# Working through a minibinder for an RCK C-terminal domain

The target was an RCK C-terminal domain-containing protein from Azospirillum argentinense, possibly just one domain of it. Its binding site combined a largely hydrophobic patch of strands with nearby loops and helices.

Target sequence: MADAVETSHATPFLCDLMSVGGQMVLTERPAAQDEIGKTMAMATAGVVVQIHSNGRAIPFTERHHHIIQPGDLLLVISPAHGDEKAEGQ

The starting minibinder, 94 residues long: SNFEEEERRQRRLLRILLESLQEDLKALKKMKIGAPEIKEELEKVMEKIIKFLKKVLKGPVSEKERKKYRKEFNKLALEYLKALKKFYKYMASQ

Backbone model:
């Protein structure tokens, strides 16, 4: 039986993420409003490693040019506490 | 059961990351860019993460291994973030 637990929380890495502060987390989430209309270089505090847009994964060779769209699904590696390490970008 | 579901979801996400990195690395190796050192740095980090993920995904992870793998993942993720940001900045400037 599939229990569909949909949360916007970061998915813990190997069940021990809560015990260590300052961690990098892997998150699967929709693009945020402030990311829409931007490239990955302009938009996120973390590292976008995959984009699903309009039903397809955006190939690596196109990803740096891709303009984030409403409904894009992002796979992101980022600090657990937001933008502390990525602030000085 | 919540732990089992969460473990299954974490492994799924790590497998997606592994497959994405493998495809990305193949694509990156074919790219010709004007700053080969930026490309090479990113290739090396991708290779390290791929090797790490294959190790993690081989089987169940003991409690001692969790601490070690968490530390290793944090280190590799930071290296990847730096290399990938440098790569994206270079590509955006072209």
């Amino acid at each position: 039986m599939a229990d569909a637990v949909e949360t916007s929380h970061a998915t813990p890495f190997l069940c021990d993420l809560m015990s260590v502060g300052g961690q990098m987390v892997l998150t699967e989430r929709p693009a945020a409003q402030d990311e829409i209309g931007k490239t990955m270089a302009m938009a996120t505090a973390g590292v976008v490693v995959q984009i699903h847009s309009n039903g397809r994964a955006i190939p690596f060779t196109e990803r740096h040019h891709h303009i984030i769209q409403p409904g894009d699904l992002l796979l992101v590696i980022s600090p657990a506490h937001g933008d502390e390490k990525a602030e000085g970008q | 059961s919540n732990f089992e579901e969460e473990e299954r979801r974490q492994r799924r996400l790590l497998r997606i990351l592994l497959e994405s990195l493998q495809e990305d690395l193949k694509a990156l190796k074919k790219m010709k860019i004007g700053a080969p050192e930026i490309k090479e740095e990113l290739e090396k980090v991708m290779e390290k993460i791929i090797k790490f993920l294959k190790k993690v995904l081989k089987g169940p992870v003991s409690e001692k291994e969790r601490k070690k793998y968490r530390k290793e993942f944090n280190k590799l993720a930071l290296e990847y973030l730096k290399a990938l940001k440098k790569f994206y900045k270079y590509m955006a400037s072209q």

The binder's first and third helices supplied most contacts, facing target residues including Met24, Leu26, Val47, Val49 and Phe60. Each step made substitutions in the parent, the best design so far. All structures and changes in binding were computed, and none was checked by experiment.

## 1. L17V/F73N/F87E

Binder Leu17 rested on target Leu26 and Val49, Phe73 on Met24, and Phe87 on Phe60. Binding under these substitutions was predicted to be severely impaired. No reliable pose emerged. Shrinking one hydrophobic side chain and making two polar probably removed too much packing, though their shares could not be separated.

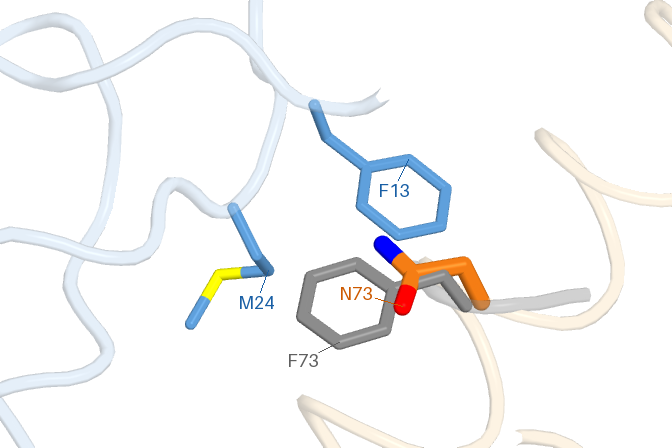
F73N near target Phe13 and Met24, laid onto the parent's pose, with the old side chain gray, the new one orange and target residues blue. In every panel, a dashed line is a polar contact in that particular model; the text counts only contacts that most of the models share.

## 2. Q10I

Binder Gln10 touched target Leu14 and Cys15 and hydrogen-bonded to the Cys15 backbone. Against the parent, Q10I was predicted to be equivalent. Isoleucine kept both neighbors and added Met18, perhaps offsetting the lost hydrogen bond, while binder Leu14 slipped off target Leu14. The parent stayed.

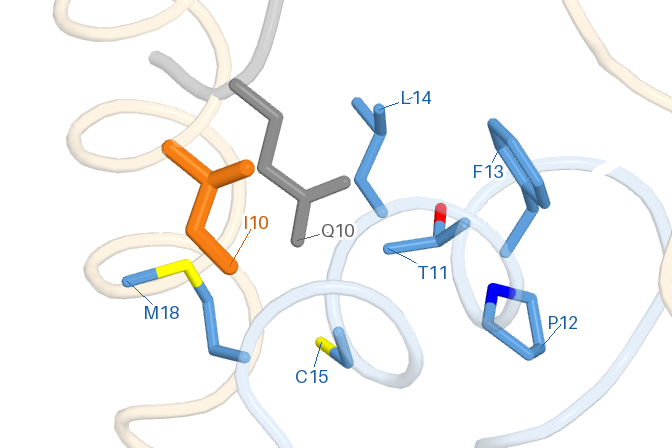
Q10I beside target Leu14, Cys15 and Met18.

## 3. D24Y/L81E/L84I

Binder Asp24 lay against target Phe60 and formed a salt bridge with Arg63, while Leu81 and Leu84 covered Val47. The substitutions were predicted to reduce affinity sharply. The complex could not be modelled with confidence. Losing the salt bridge and putting a charge beside Val47 were both plausible causes.

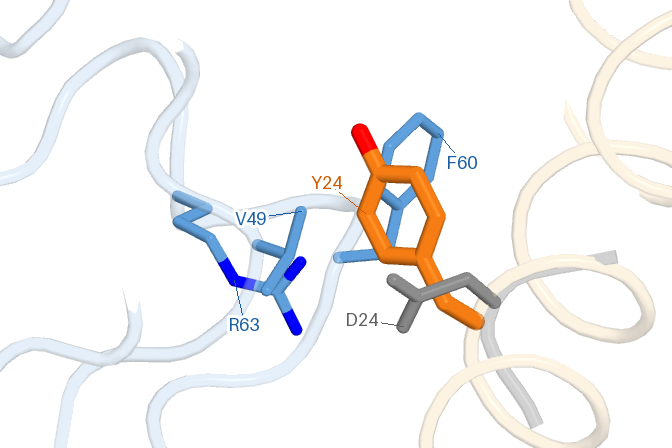
D24Y laid onto the parent's pose, near target Val49, Phe60 and Arg63.

## 4. E5Y/L13Y/M31S

Binder Glu5 had no stable contact, Leu13 leaned on target Glu28, and Met31, in a loop, met Phe60 and Thr61. Predicted binding was impaired. Tyr5 remained unengaged, Tyr13 only grazed target Met18 and Leu26, and Ser31 lost contact. Thinner packing at either 13 or 31 may have been responsible.

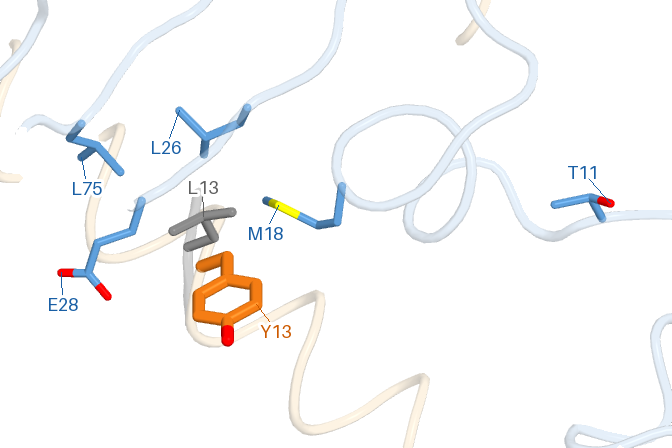
L13Y among target Met18, Leu26 and Glu28.

## 5. D24V

This step changed only binder Asp24, the partner of target Arg63 and Phe60. The variant was predicted to be far worse than the parent. It had no dependable pose. Valine cannot pair with arginine, which suggested that the acidic group mattered here.

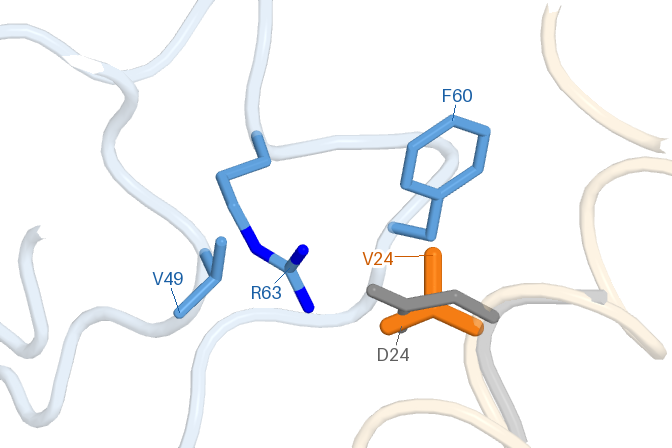
D24V laid onto the parent's pose, near target Phe60 and Arg63.

## 6. K67E/L78G/K82I

On the binder's third helix, Leu78 touched target Met24, while Lys67 and Lys82 had no lasting contacts. The substitutions enhanced predicted affinity, and this design became the parent. Glu67 and Ile82 stayed off the target, Gly78 just brushed Met24, and binder Tyr88 gained Ala41. These contacts did not explain the gain, and no single substitution could be credited.

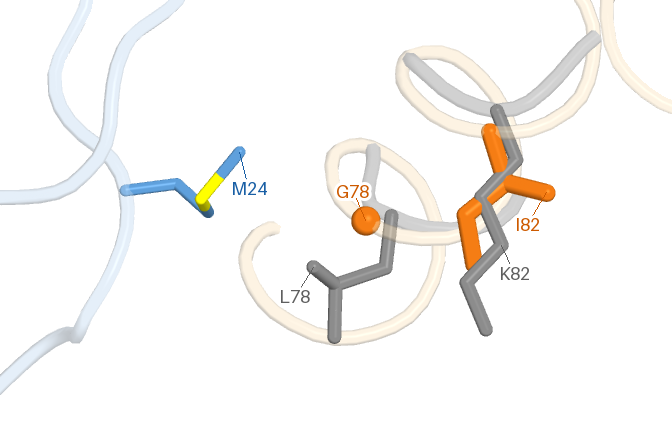
L78G and K82I, with target Met24.

## 7. E5K/L14Y/L17F

Binder Glu5 was unengaged, Leu14 skimmed target Leu26 and its neighbors, and Leu17 sat on Leu26, Val49 and Ile77. Predicted binding was preserved, so the parent stayed. Lys5 made no steady contact, Tyr14 settled on Leu26, and Phe17 added Leu75. Gains elsewhere at target Cys15 and Gln50 came with losses at Phe60, Gly46 and Ala41, and may simply have cancelled out.

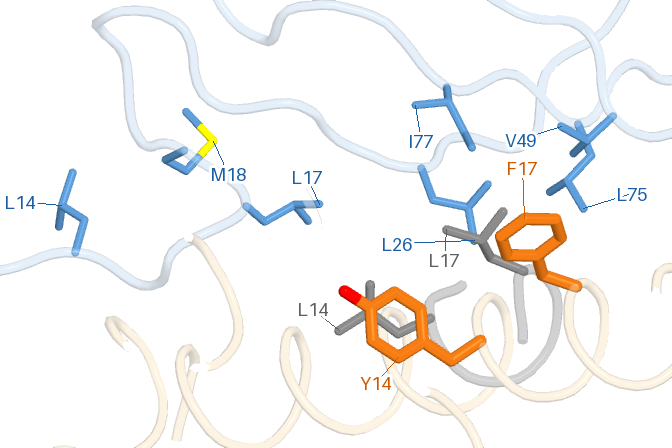
L17F and L14Y near target Leu26, Val49, Leu75 and Ile77.

## 8. R70Q

In this parent, binder Arg70 lightly touched the target stretch from Asp16 to Gly22. R70Q compared unfavorably with the parent in the prediction. Glutamine lay against target Gln23, and binder Tyr88 lost Ala41. Arginine's reach and charge may have suited this stretch, although such faint contacts were weak evidence.

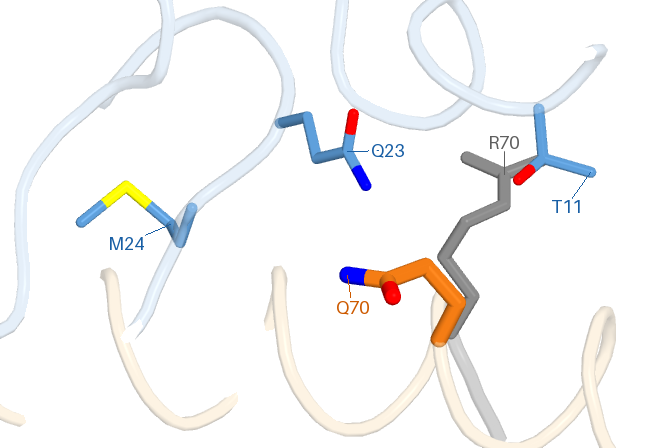
R70Q near target Gln23 and Met24, with the parent laid onto the new pose.

## 9. Q10R/E65Q/A77G

Binder Gln10 met target Leu14, Glu65 had no steady partner, and Ala77 rested on Met24. The substitutions were predicted to reduce affinity. Arg10 kept Leu14 and Gln65 stayed free, but Gly77 lost Met24. Removing that methyl group, and perhaps loosening the helix, was a likely but untested cause.

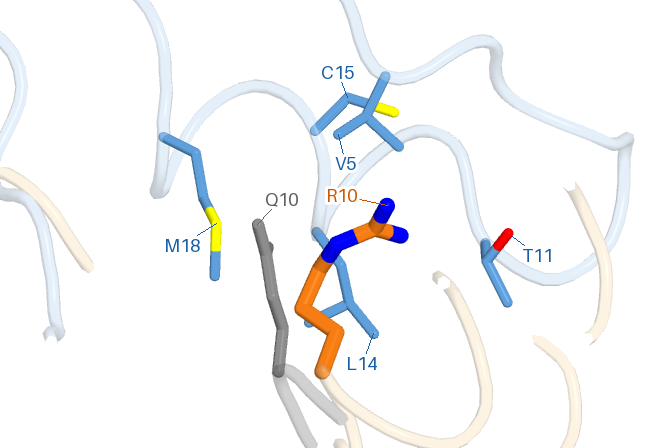
Q10R near target Leu14, Cys15 and Met18.

## 10. L13F/I16L/L17F

Binder Leu13 contacted target Leu26 and Glu28, Ile16 touched Leu75, and Leu17 spanned Leu26, Val49 and Ile77. Modelled binding was heavily impaired. Phe13 met Leu26 and Leu75, Leu16 disengaged, and Phe17 kept only Leu26. Binder Ser20 traded its hydrogen bond to the Val49 backbone for one to Gln50. Since Phe17 had been tolerated in step 7, crowding from two neighboring rings was one possible explanation.

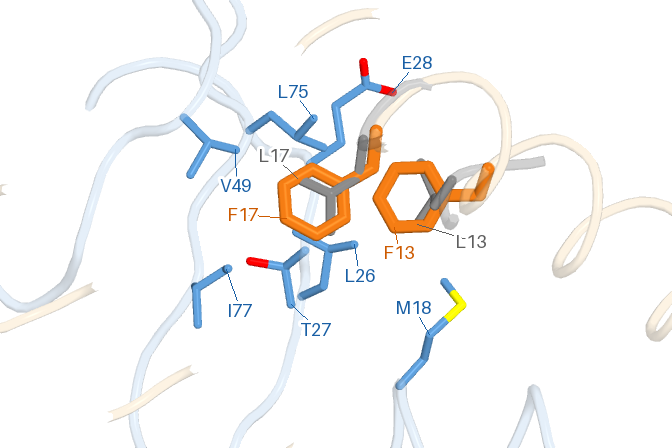
L13F and L17F over target Leu26, Val49, Leu75 and Ile77.

## 11. K89I

Binder Lys89 had no persistent contact with the target. K89I was predicted to be on a par with the parent, which was kept. Isoleucine grazed target Ala41, and binder Lys85 gained a hydrogen bond to the Ala43 backbone. The position seemed too peripheral to matter much.

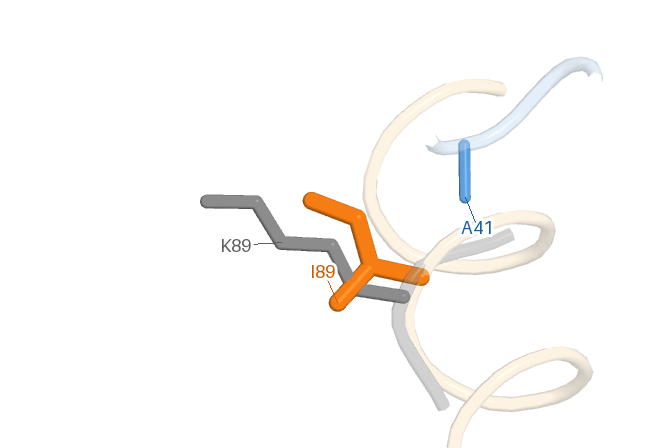
K89I beside target Ala41.

## 12. R70K/Y80N/A92V

Binder Arg70 skimmed the target around Asp16, Tyr80 covered Val47, Val49 and Ile77, and Ala92 brushed Ala41. The substitutions greatly reduced predicted affinity. Lys70 met target Leu17, Val92 stayed marginal, and Asn80 hardly reached Val47. Binder Leu17 also lost Ile77. Stripping an aromatic ring from the hydrophobic strands was the likeliest cause, though it was not isolated.

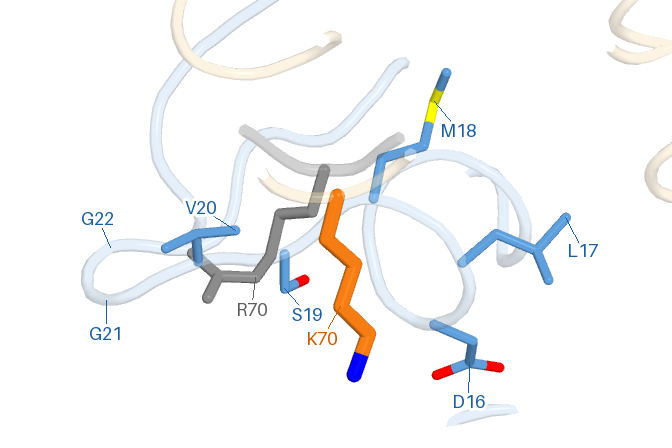
R70K alongside the target stretch from Asp16 to Gly22.

## 13. D24R

Binder Asp24, paired with target Arg63 beside Phe60, was given the opposite charge. Binding under D24R was predicted to be severely impaired. No trustworthy pose resulted, consistent with a lost salt bridge and possibly repulsion between the arginines.

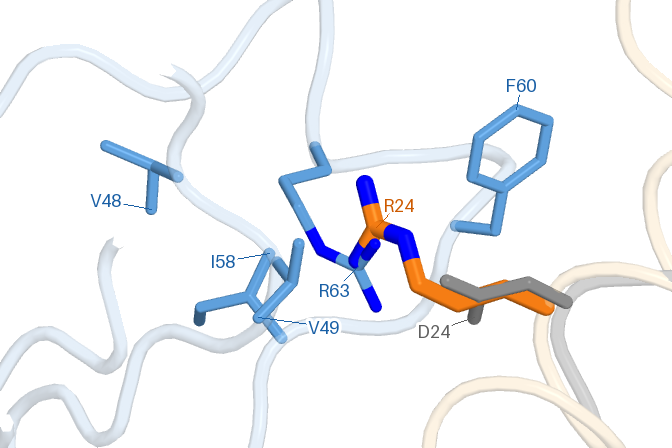
D24R laid onto the parent's pose, near target Phe60 and Arg63.

## 14. D24W

Tryptophan replaced the same binder aspartate, next to target Phe60 and Arg63. Relative to the parent, the prediction was far worse. The pose was again uncertain. A large ring apparently could not stand in for the charge pair, which every replacement at this position had removed.

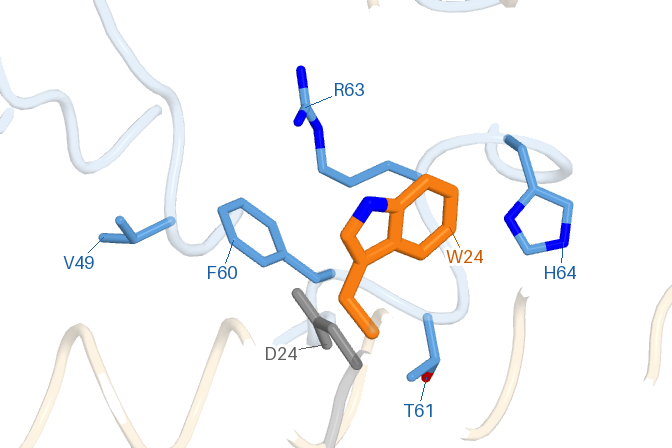
D24W near target Phe60, Arg63 and His64.

## 15. L81M

Binder Leu81 lay on target Gly46 and Val47. The L81M substitution was predicted to enhance affinity and was carried forward. Methionine kept both contacts and reached Met24 and Pro79. Binder Ala77, Leu84 and Lys85 gained target Ile77, Val49 and Gly46 respectively, although binder Leu17 lost Val49. The longer, flexible side chain probably filled this hydrophobic space better.

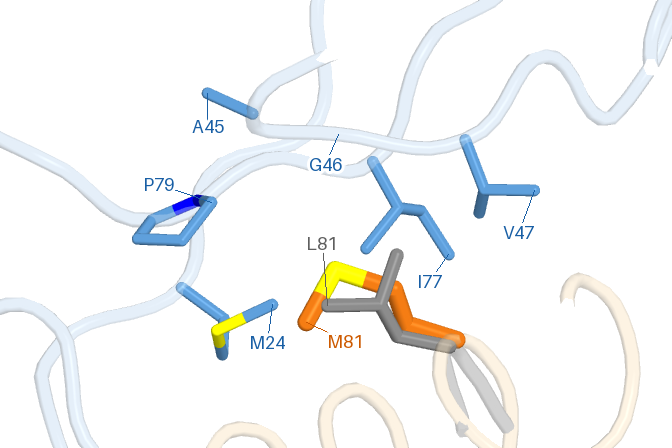
L81M among target Met24, Gly46, Val47 and Pro79, with the parent laid onto the new pose.

## 16. E63K/R70Q/M81Y

Binder Glu63 grazed target His9, Arg70 hydrogen-bonded to the Met24 backbone, and Met81 touched Met24, Gly46, Val47 and Pro79. Predicted binding was impaired. Lys63 disengaged, and Gln70 met target Leu17 without the hydrogen bond. Tyr81 added Ile77 and Ser78, but binder Ala77 and Leu84 lost their new contacts, and Arg12 lost its salt bridge to Glu28. R70Q had already been unfavorable alone, so tyrosine was not necessarily the cause.

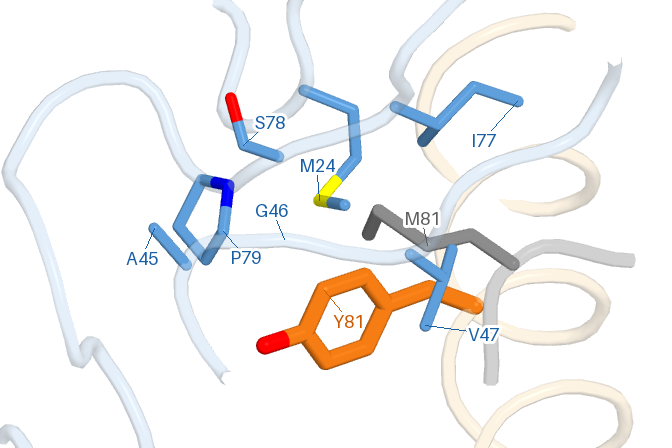
M81Y near target Met24, Val47, Ile77 and Pro79.

## What the target wants

The best design came from step 15 and carried K67E/L78G/L81M/K82I. It had a confidently modelled interface and was predicted to bind far better than the starting design.

Final sequence: SNFEEEERRQRRLLRILLESLQEDLKALKKMKIGAPEIKEELEKVMEKIIKFLKKVLKGPVSEKEREKYRKEFNKLAGEYMIALKKFYKYMASQ

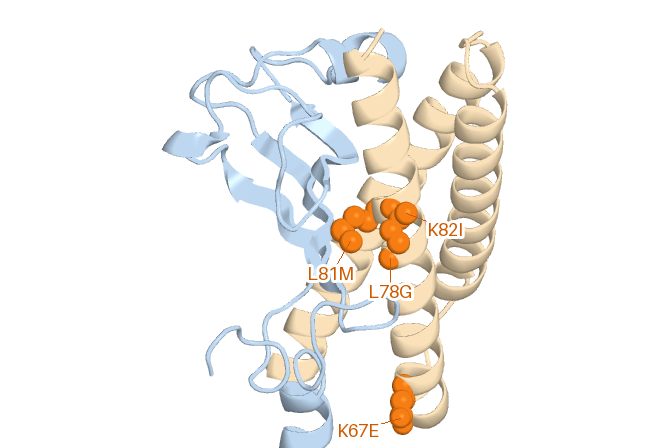
The final complex, with the target pale blue, the binder pale orange and side chains that differ from the start as orange spheres.

The predictions favored aspartate at binder position 24, facing target Arg63, and arginine over glutamine at 70, near the Met24 backbone. At 81, they preferred flexible methionine to leucine, bridging target Met24, Val47 and Pro79.

The remaining modelled interface was mainly hydrophobic, though these positions were changed only in groups or not at all. Binder Leu13 and Leu17 covered target Leu26, Phe73 and Ala77 met Met24, and Tyr80 and Leu84 lay across the strands at Val49. Binder Leu28, Met31 and Phe87 gathered around Phe60, Tyr88 reached Met40 and His64, and Arg12 paired with Glu28.

The predictions tolerated isoleucine at binder positions 10 and 89. They argued against hydrophobic or positive replacements for Asp24 and, less directly, against smaller or polar residues over the hydrophobic patch and paired phenylalanines at 13 and 17.